Mutating a minibinder against UPF0225 protein E5K04_06865

A loop proline stands out at the binding site of the target, UPF0225 protein E5K04_06865 from Pseudomonadota, where hydrophobic side chains of an 86-residue minibinder gather around it. All structures here are computed models of the two proteins together, and all outcomes are predictions rather than measurements.

Target sequence: MKKREKSAACPCGSGLLLSVCCAPRLAGERAAETAEALMRSRYTAYAIGDEAYLLASWHPSTRPDSLDLAADPVKWVGLSIESCTDGQAADSTGRVRFVARYKAGGRAGRLAEDSSFVREDGRWYYVDGEVA

Starting binder: SRARELVERLGFVFALLPEGMTAPAAARRARRRAKPGTQPNTYVFLRRSTGVFYVVFKSGVALAFDTLDDLIEFLRDLAEYLRRRQ

Co-folded model of the target and the binder:
Amino acid sequence: MKKREKSAACPCGSGLLLSVCCAPRLAGERAAETAEALMRSRYTAYAIGDEAYLLASWHPSTRPDSLDLAADPVKWVGLSIESCTDGQAADSTGRVRFVARYKAGGRAGRLAEDSSFVREDGRWYYVDGEVA
Amino acid sequence: SRARELVERLGFVFALLPEGMTAPAAARRARRRAKPGTQPNTYVFLRRSTGVFYVVFKSGVALAFDTLDDLIEFLRDLAEYLRRRQ
């Protein structure tokens, strides 16, 4: 049972196994080094229901008071990173434009977002995004 | 309006999205202004300038819909999903 989780592809679509892609970041073992890495880890957190990681990786200025992923009807089924502006290890800001595909109640859909990130005290945080 | 009537009949909160504000930001503001224990889980917004509808969940996820028909089809499925969870 647990062996399947270790061999599972990362939900973020990187082509890597979850165990060597997003899981170390969700577990707090490795900080995301770029805005893109944070975006991928947050996507994976939504996909597997990790509320604590979502709140911890949210910039305090925009962090919601609470989340309720259980109320979220959306199942994430794919992620494609379309572009990154800045957001590298040496930068203090970055933007990531992505498309995420989902199913909700059997209905397929897609979400496009242009997300803003900032790095403070050596860590990347999600700030906000424009959805399309 | 017709959109408001349809959305509210399905049990969801409908509001106009202020210009210059993202739908997630508008939902956060609305939740902070609401009385504790009265906050809806889901907000539906219309941005009049573009005609785009947004559905914002308490998860922080926001979805966009270009037409009322697509919005209403989604909201019907959502209402059934929420009913089954109770």
């Amino acid at each position: 049972m647990k062996k399947r989780e270790k061999s599972a592809a990362c939900p973020c679509g990187s082509g890597l196994l979850l165990s060597v892609c997003c899981a170390p970041r969700l577990a707090g073992e490795r900080a995301a080094e770029t805005a893109e890495a944070l975006m991928r880890s947050r996507y994976t957190a939504y996909a597997i229901g990790d509320e604590a990681y979502l709140l911890a990786s949210w910039h305090p200025s925009t962090r919601p008071d609470s989340l309720d992923l259980a109320a979220d009807p959306v199942k994430w089924v794919g992620l494609s990173i379309e572009s990154c502006t800045d957001g590298q290890a040496a930068d203090s800001t970055g933007r990531v434009r992505f498309v995420a595909r989902y199913k909700a109640g059997g209905r397929a859909g897609r979400l496009a977002e242009d997300s803003s990130f900032v790095r403070e005290d050596g860590r990347w945080y999600y700030v906000d995004g424009e959805v399309a | 309006s017709r959109a408001r009537e349809l959305v509210e009949r399905l049990g969801f909160v409908f509001a106009l999205l202020p210009e210059g504000m993202t739908a997630p930001a508008a939902a956060r503001r609305a939740r902070r202004r609401a009385k504790p224990g009265t906050q809806p889980n889901t907000y539906v917004f219309l941005r009049r300038s573009t005609g785009v509808f947004y559905v914002v969940f308490k998860s922080g996820v926001a979805l966009a819909f270009d037409t009322l028909d697509d919005l209403i089809e989604f909201l019907r499925d959502l209402a059934e999903y929420l009913r089954r969870r109770q």

1. Tyr54Trp + Glu73Gln alters a binder strand tyrosine that grazes target Val131 and a helix glutamate salt-bridged to target Arg107. Predicted affinity is compromised relative to the start. The tryptophan packs against Val131, but the glutamine touches Arg107 without pairing charges, and binder Thr22 and Ala64 lose contacts. Either mutation could be responsible.

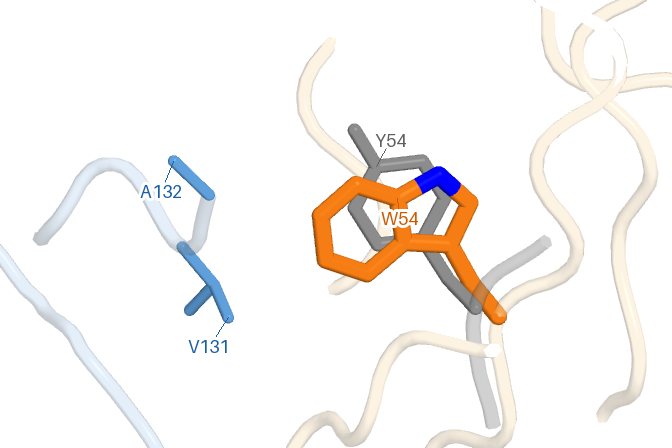
Tyr54Trp beside target Val131 and Ala132, with the old side chain gray, the new one orange and target residues blue. Each close-up shows one of several predicted models, with close polar atoms joined by dashes; a bond that most other predictions lack is treated as absent in the text.

2. Ser59Asn enlarges a binder loop serine that nestles against target Leu69 and Asp72, hydrogen-bonding to Asp72 and, through its backbone, to target Tyr46. In summary, the prediction is a large setback. Asparagine keeps the Asp72 bond but loses the one to Tyr46, suggesting that extra bulk displaces the loop.

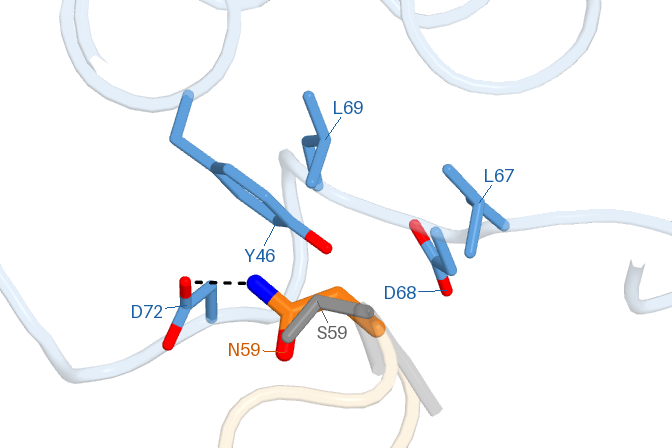
Ser59Asn among target Tyr46, Leu69 and Asp72.

3. Ser59His + Ala64Trp replaces the same serine and a binder strand alanine touching target Ala132. Under this variant, interaction is expected to be strongly disfavoured. No reliable bound arrangement emerges. Both mutations put rings where small side chains sit, so crowding is plausible.

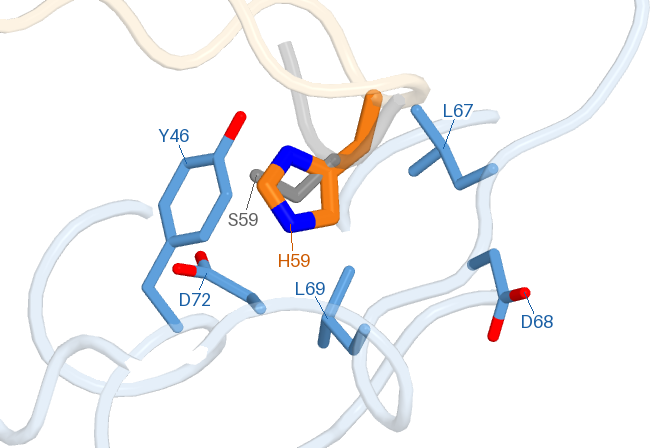
Ser59His, overlaid on the earlier design's pose, near target Tyr46, Leu69 and Asp72.

4. Thr22Ser + Ser59Asp changes binder loop residues that hydrogen-bond to target Asp128 and Asp72, respectively. Built from the starting design, it is predicted to be much the weaker binder. Its placement is uncertain, but a carboxylate beside Asp72 could add repulsion to the cost of extra size.

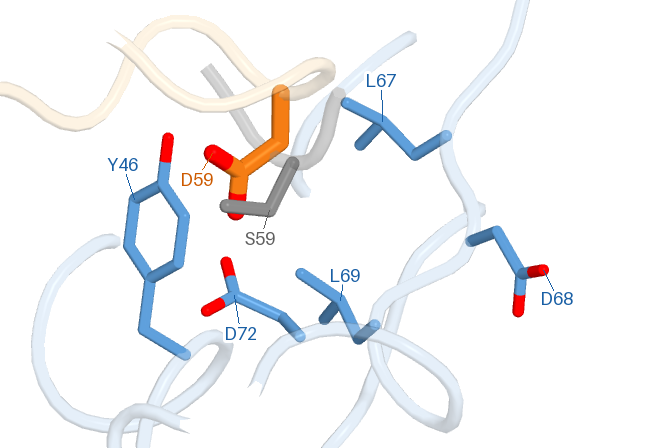
Ser59Asp near target Tyr46, Asp68 and Asp72.

5. Lys58Ala + Ser59Glu trims a binder loop lysine lying against target Asp68 and replaces the serine bonded to target Tyr46 and Asp72. Computed affinity is severely compromised. The complex cannot be modelled with confidence. Removing a positive charge while adding a negative one probably suits this acidic target loop poorly.

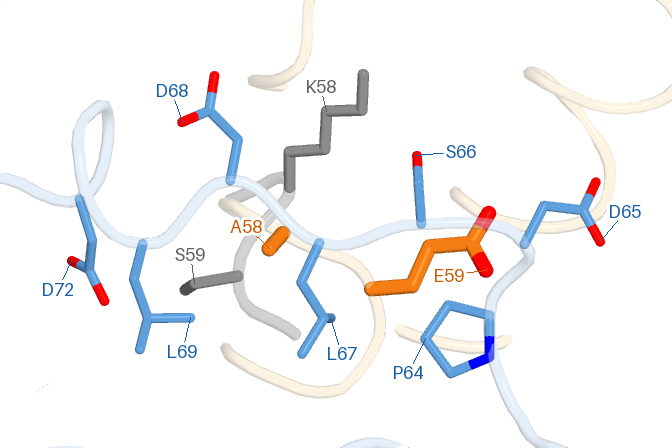
Lys58Ala + Ser59Glu, overlaid on the earlier pose, near target Asp65, Asp68 and Asp72.

6. Phe57Trp expands a binder strand residue resting on target Pro73 and Val74. The prediction amounts to a neutral change, and the mutation is not kept. Tryptophan touches the same residues, so its larger ring apparently finds nothing more to grip.

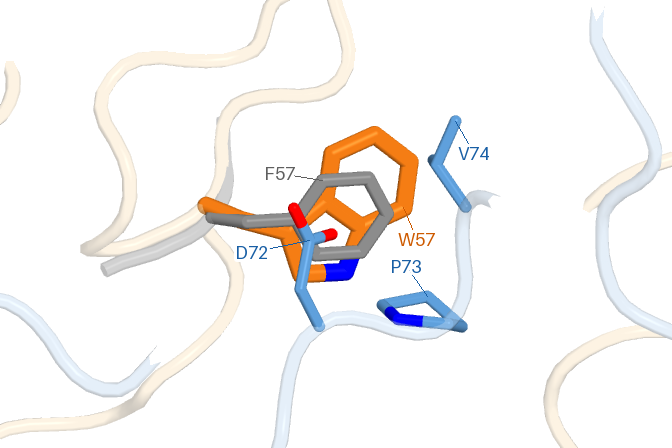
Phe57Trp beside target Asp72, Pro73 and Val74.

7. Tyr54Phe removes the hydroxyl from the binder tyrosine that skims target Val131. Modelled interaction is essentially unaffected, and the start remains the best design so far. Phenylalanine settles against Val131, and the hydroxyl appears dispensable.

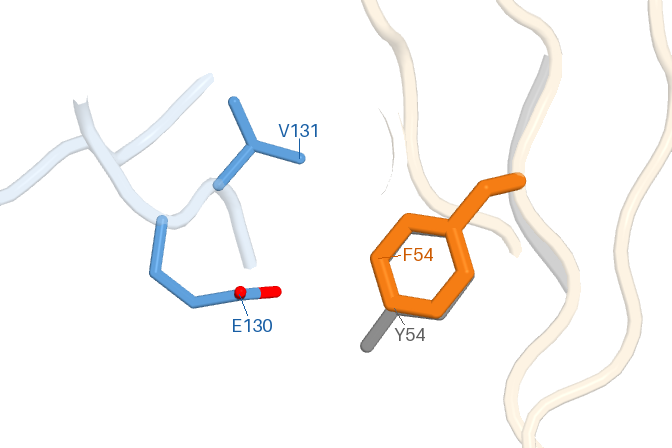
Tyr54Phe beside target Glu130 and Val131.

8. Ser59Gln + Phe74Val lengthens the binder's hydrogen-bonding serine and shrinks a helix residue touching target Ala104. This design is predicted to bind far more weakly than the start. There is no dependable pose to inspect, though the result fits a size limit at binder position 59.

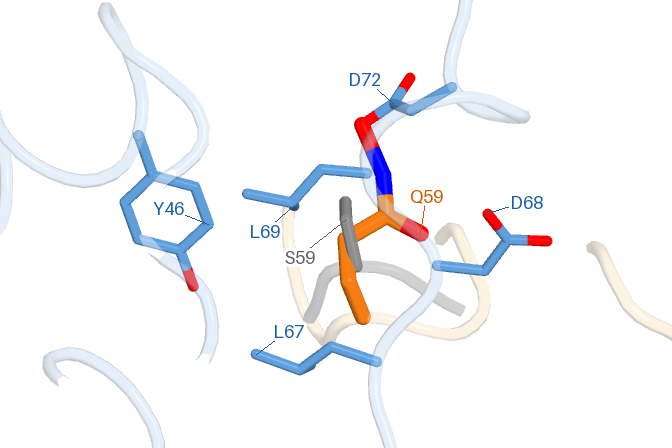
Ser59Gln among target Tyr46, Leu69 and Asp72.

9. Arg28Pro + Tyr54Phe combines the hydroxyl removal with replacement of a binder helix arginine that touches target Thr62 and salt-bridges to target Asp128. Predicted affinity is improved, and both mutations are carried forward. The proline meets target Pro64 and the phenylalanine target Val131, while Asp128 loses the salt bridge and its bond to binder Thr22. Since Tyr54Phe alone is neutral, the proline probably drives the gain, perhaps through compact nonpolar packing.

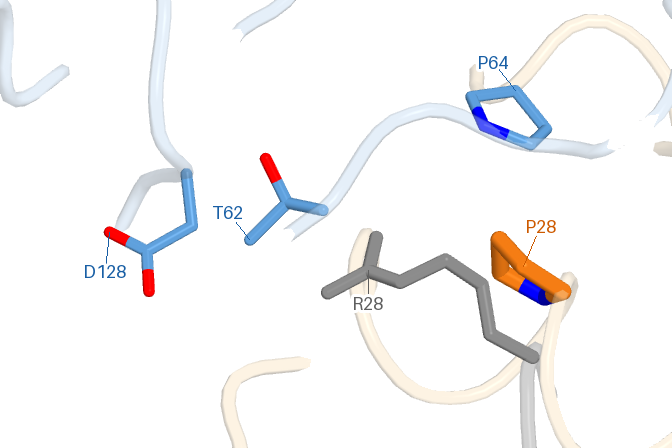
Arg28Pro near target Thr62, Pro64 and Asp128.

10. Phe57Tyr + Ala62Leu adds a hydroxyl to the binder ring on target Pro73 and Val74, and enlarges a strand alanine just reaching target Leu111 and Val131. Overall, the computed result is a major setback. No trustworthy complex results. Leucine may overfill the space beside the strand, or the hydroxyl may be costly to bury.

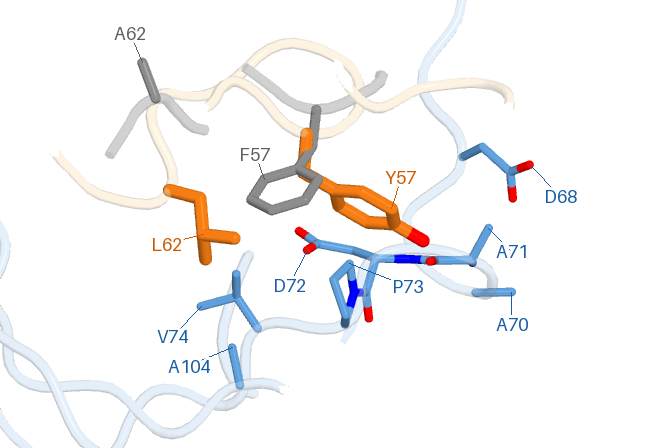
Phe57Tyr + Ala62Leu, overlaid on the earlier pose, with target Asp72, Pro73, Val74 and Ala104.

11. Arg29Tyr + Phe57Leu changes a binder helix arginine with no lasting target contact and the ring on target Pro73 and Val74. Interaction is predicted to be favoured, making this the best design so far. The tyrosine also stays off the target, while the leucine lies against target Asp72. Binder Lys58 gains contact with target Ala71, and binder Tyr81 with target Ala70, although binder Phe74 loses packing. The smaller leucine may let the interface reseat, but neither mutation is tested alone.

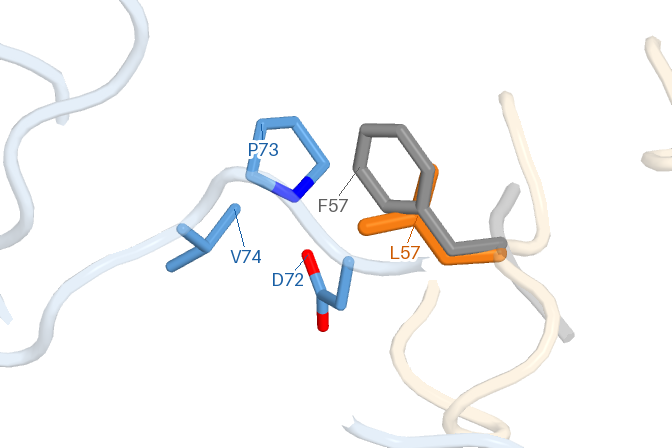
Phe57Leu beside target Asp72, Pro73 and Val74.

12. Lys58Leu + Ala64Trp replaces the binder lysine touching target Asp68 and Ala71, and the alanine on target Ala132. Built from the best design so far, it is the weaker binder in the models. Leucine keeps a backbone-to-backbone hydrogen bond with Asp68 but no longer packs there. Tryptophan reaches target Val131 and the backbone of target Ala112, while binder Pro24 loses Val131. Lost charge or added bulk could explain the decline.

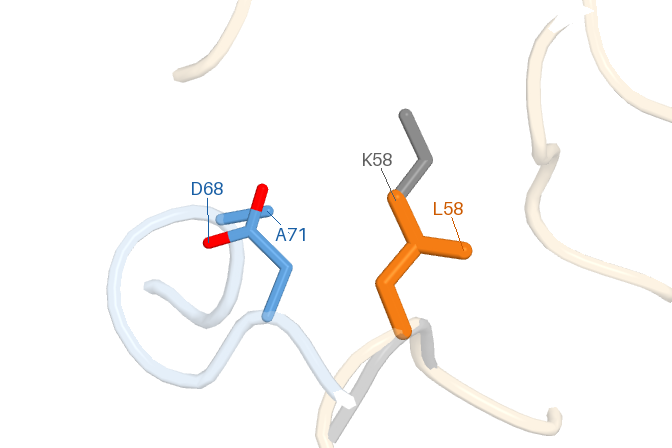
Lys58Leu beside target Asp68 and Ala71.

13. Pro24Lys swaps out a binder helix proline resting on target Val131. The predicted change is neutral, so proline stays. Lysine forms a salt bridge with target Glu113 and a hydrogen bond to target Tyr126. The cost of desolvating and ordering a flexible side chain, plus the lost packing, may cancel these gains.

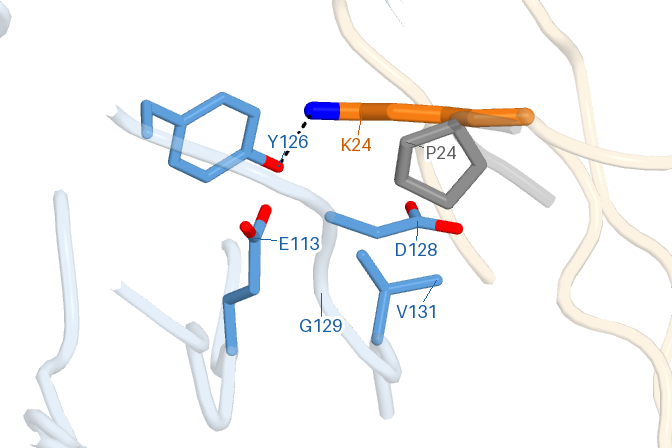
Pro24Lys among target Glu113, Tyr126 and Val131.

14. Tyr81Phe alters a binder helix tyrosine that covers target Ala71, Asp72 and Pro73 and hydrogen-bonds to the backbone of target Ala70. Interaction is expected to be favoured, and the mutation is kept. The ring retains its packing without the bond, and binder Leu63 gains target Leu111. The hydroxyl may have cost more to withdraw from water than its bond repaid.

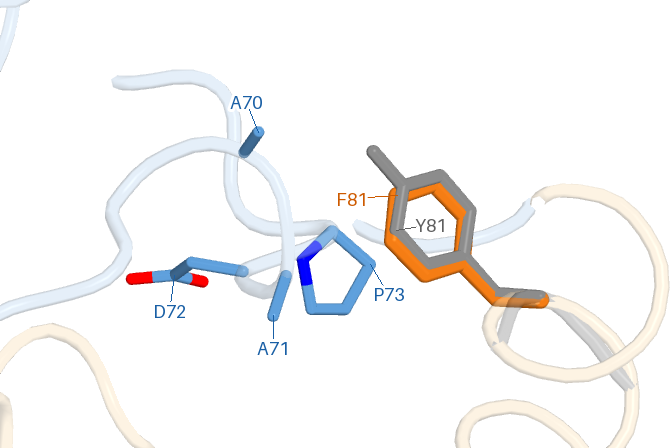
Tyr81Phe against target Ala70, Ala71, Asp72 and Pro73.

15. Phe74Leu shrinks a binder helix residue that now only brushes target Ala104. This design is predicted to bind more weakly than the best so far. Leucine makes no persistent target contact, but so small a difference in contacts does not explain the result.

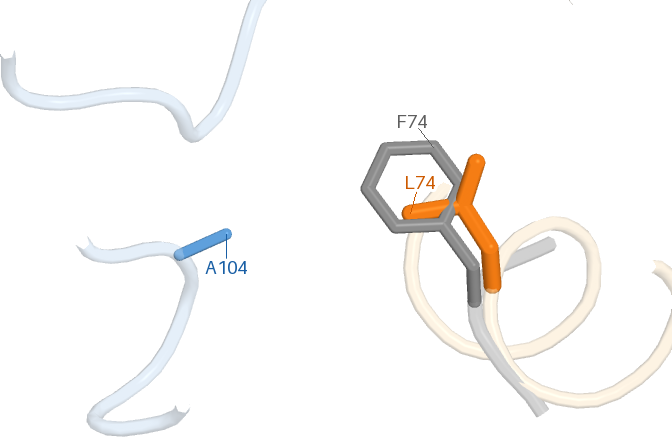
Phe74Leu near target Ala104.

16. Phe81Arg puts a charged side chain in place of the binder ring covering target Ala71, Asp72 and Pro73. Modelled affinity is heavily compromised. Arginine hydrogen-bonds to the target backbone from Ala70 to Asp72, yet packing against Ala71 disappears, and binder Thr22, Ser59 and Ala64 lose contacts. Polar bonds seem a poor substitute for a nonpolar ring here.

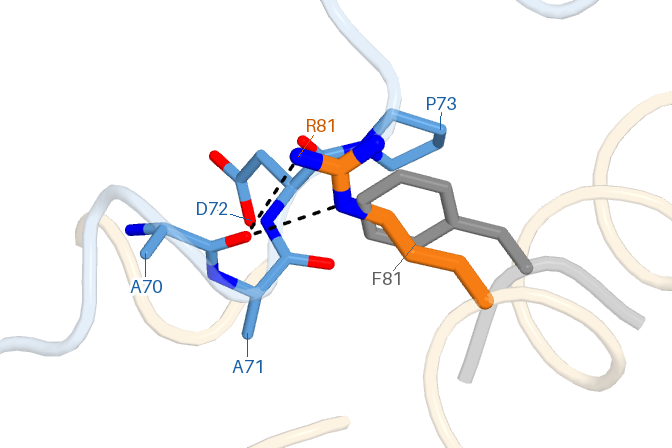
Phe81Arg against target Ala70, Ala71, Asp72 and Pro73.

17. Ser59Lys + Arg85Val replaces the binder serine bonded to target Tyr46 and Asp72, and a helix arginine that touches target Ala71 and bonds to the backbone of target Ala70. In sum, a large setback is predicted. The models settle on no convincing pose. Even a positive charge near this acidic loop may not offset bulk, though the arginine's loss could also contribute.

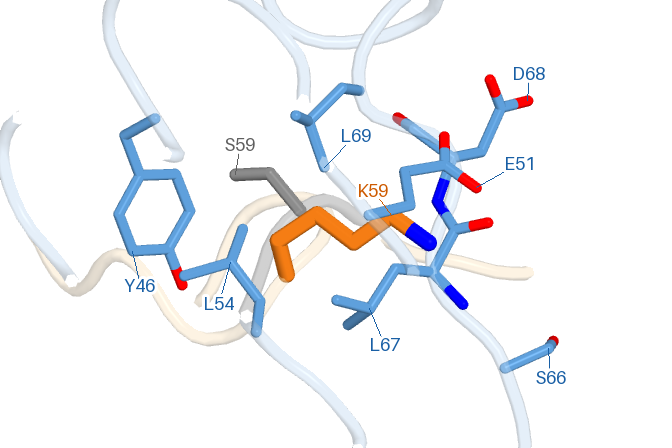
Ser59Lys, overlaid on the earlier pose, near target Tyr46, Glu51, Asp68 and Leu69.

18. Arg47Met + Leu63Phe changes a binder strand arginine paired with target Glu130 and a strand leucine against target Tyr102 and Leu111. Interaction is predicted to be disfavoured. Methionine loses touch with the target. Phenylalanine adds target Val74, but binder Asp77 loses its salt bridge to target Arg107. The missing charge pairs may outweigh the extra packing.

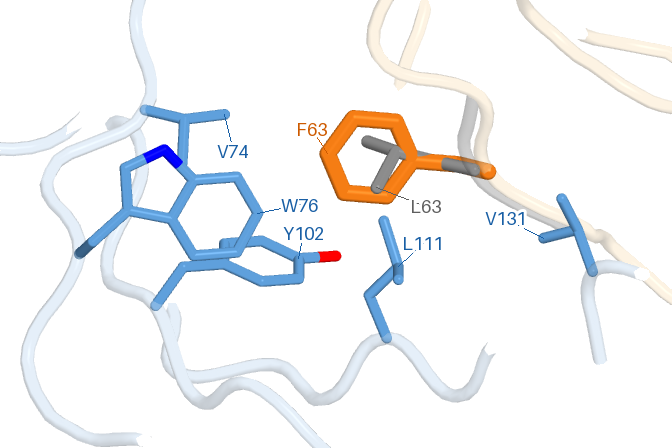
Leu63Phe among target Val74, Tyr102 and Leu111.

The best design overall is design 14, which carries Arg28Pro + Arg29Tyr + Tyr54Phe + Phe57Leu + Tyr81Phe and is predicted to bind far better than the start.

Final sequence: SRARELVERLGFVFALLPEGMTAPAAAPYARRRAKPGTQPNTYVFLRRSTGVFFVVLKSGVALAFDTLDDLIEFLRDLAEFLRRRQ

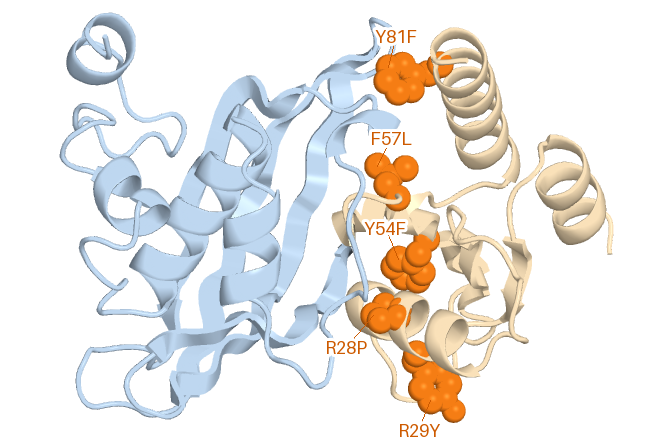
The final complex, with the target pale blue, the binder pale orange and side chains that differ from the start as orange spheres.

The predictions favour a binder that fits closely along the target loop from Asp68 to Pro73. They favour serine at binder position 59, bonded to target Tyr46 and Asp72: every design with a larger residue there fares far worse, though only asparagine is tested alone. Binder position 81 does best with phenylalanine, ahead of tyrosine and well ahead of arginine, and position 74 prefers phenylalanine to leucine. Binder Leu57 and Lys58 have support only from paired mutations.

Elsewhere, the models favour binder Pro28 against target Pro64, and accept either phenylalanine or tyrosine at binder position 54. With less certainty, they favour keeping binder Ala62 and Ala64 small and preserving the salt bridges from binder Arg47 to target Glu130 and from binder Glu73 and Asp77 to target Arg107. They discourage trading nonpolar packing for extra polar bonds, which brings no predicted gain at binder position 24 and a large loss at position 81.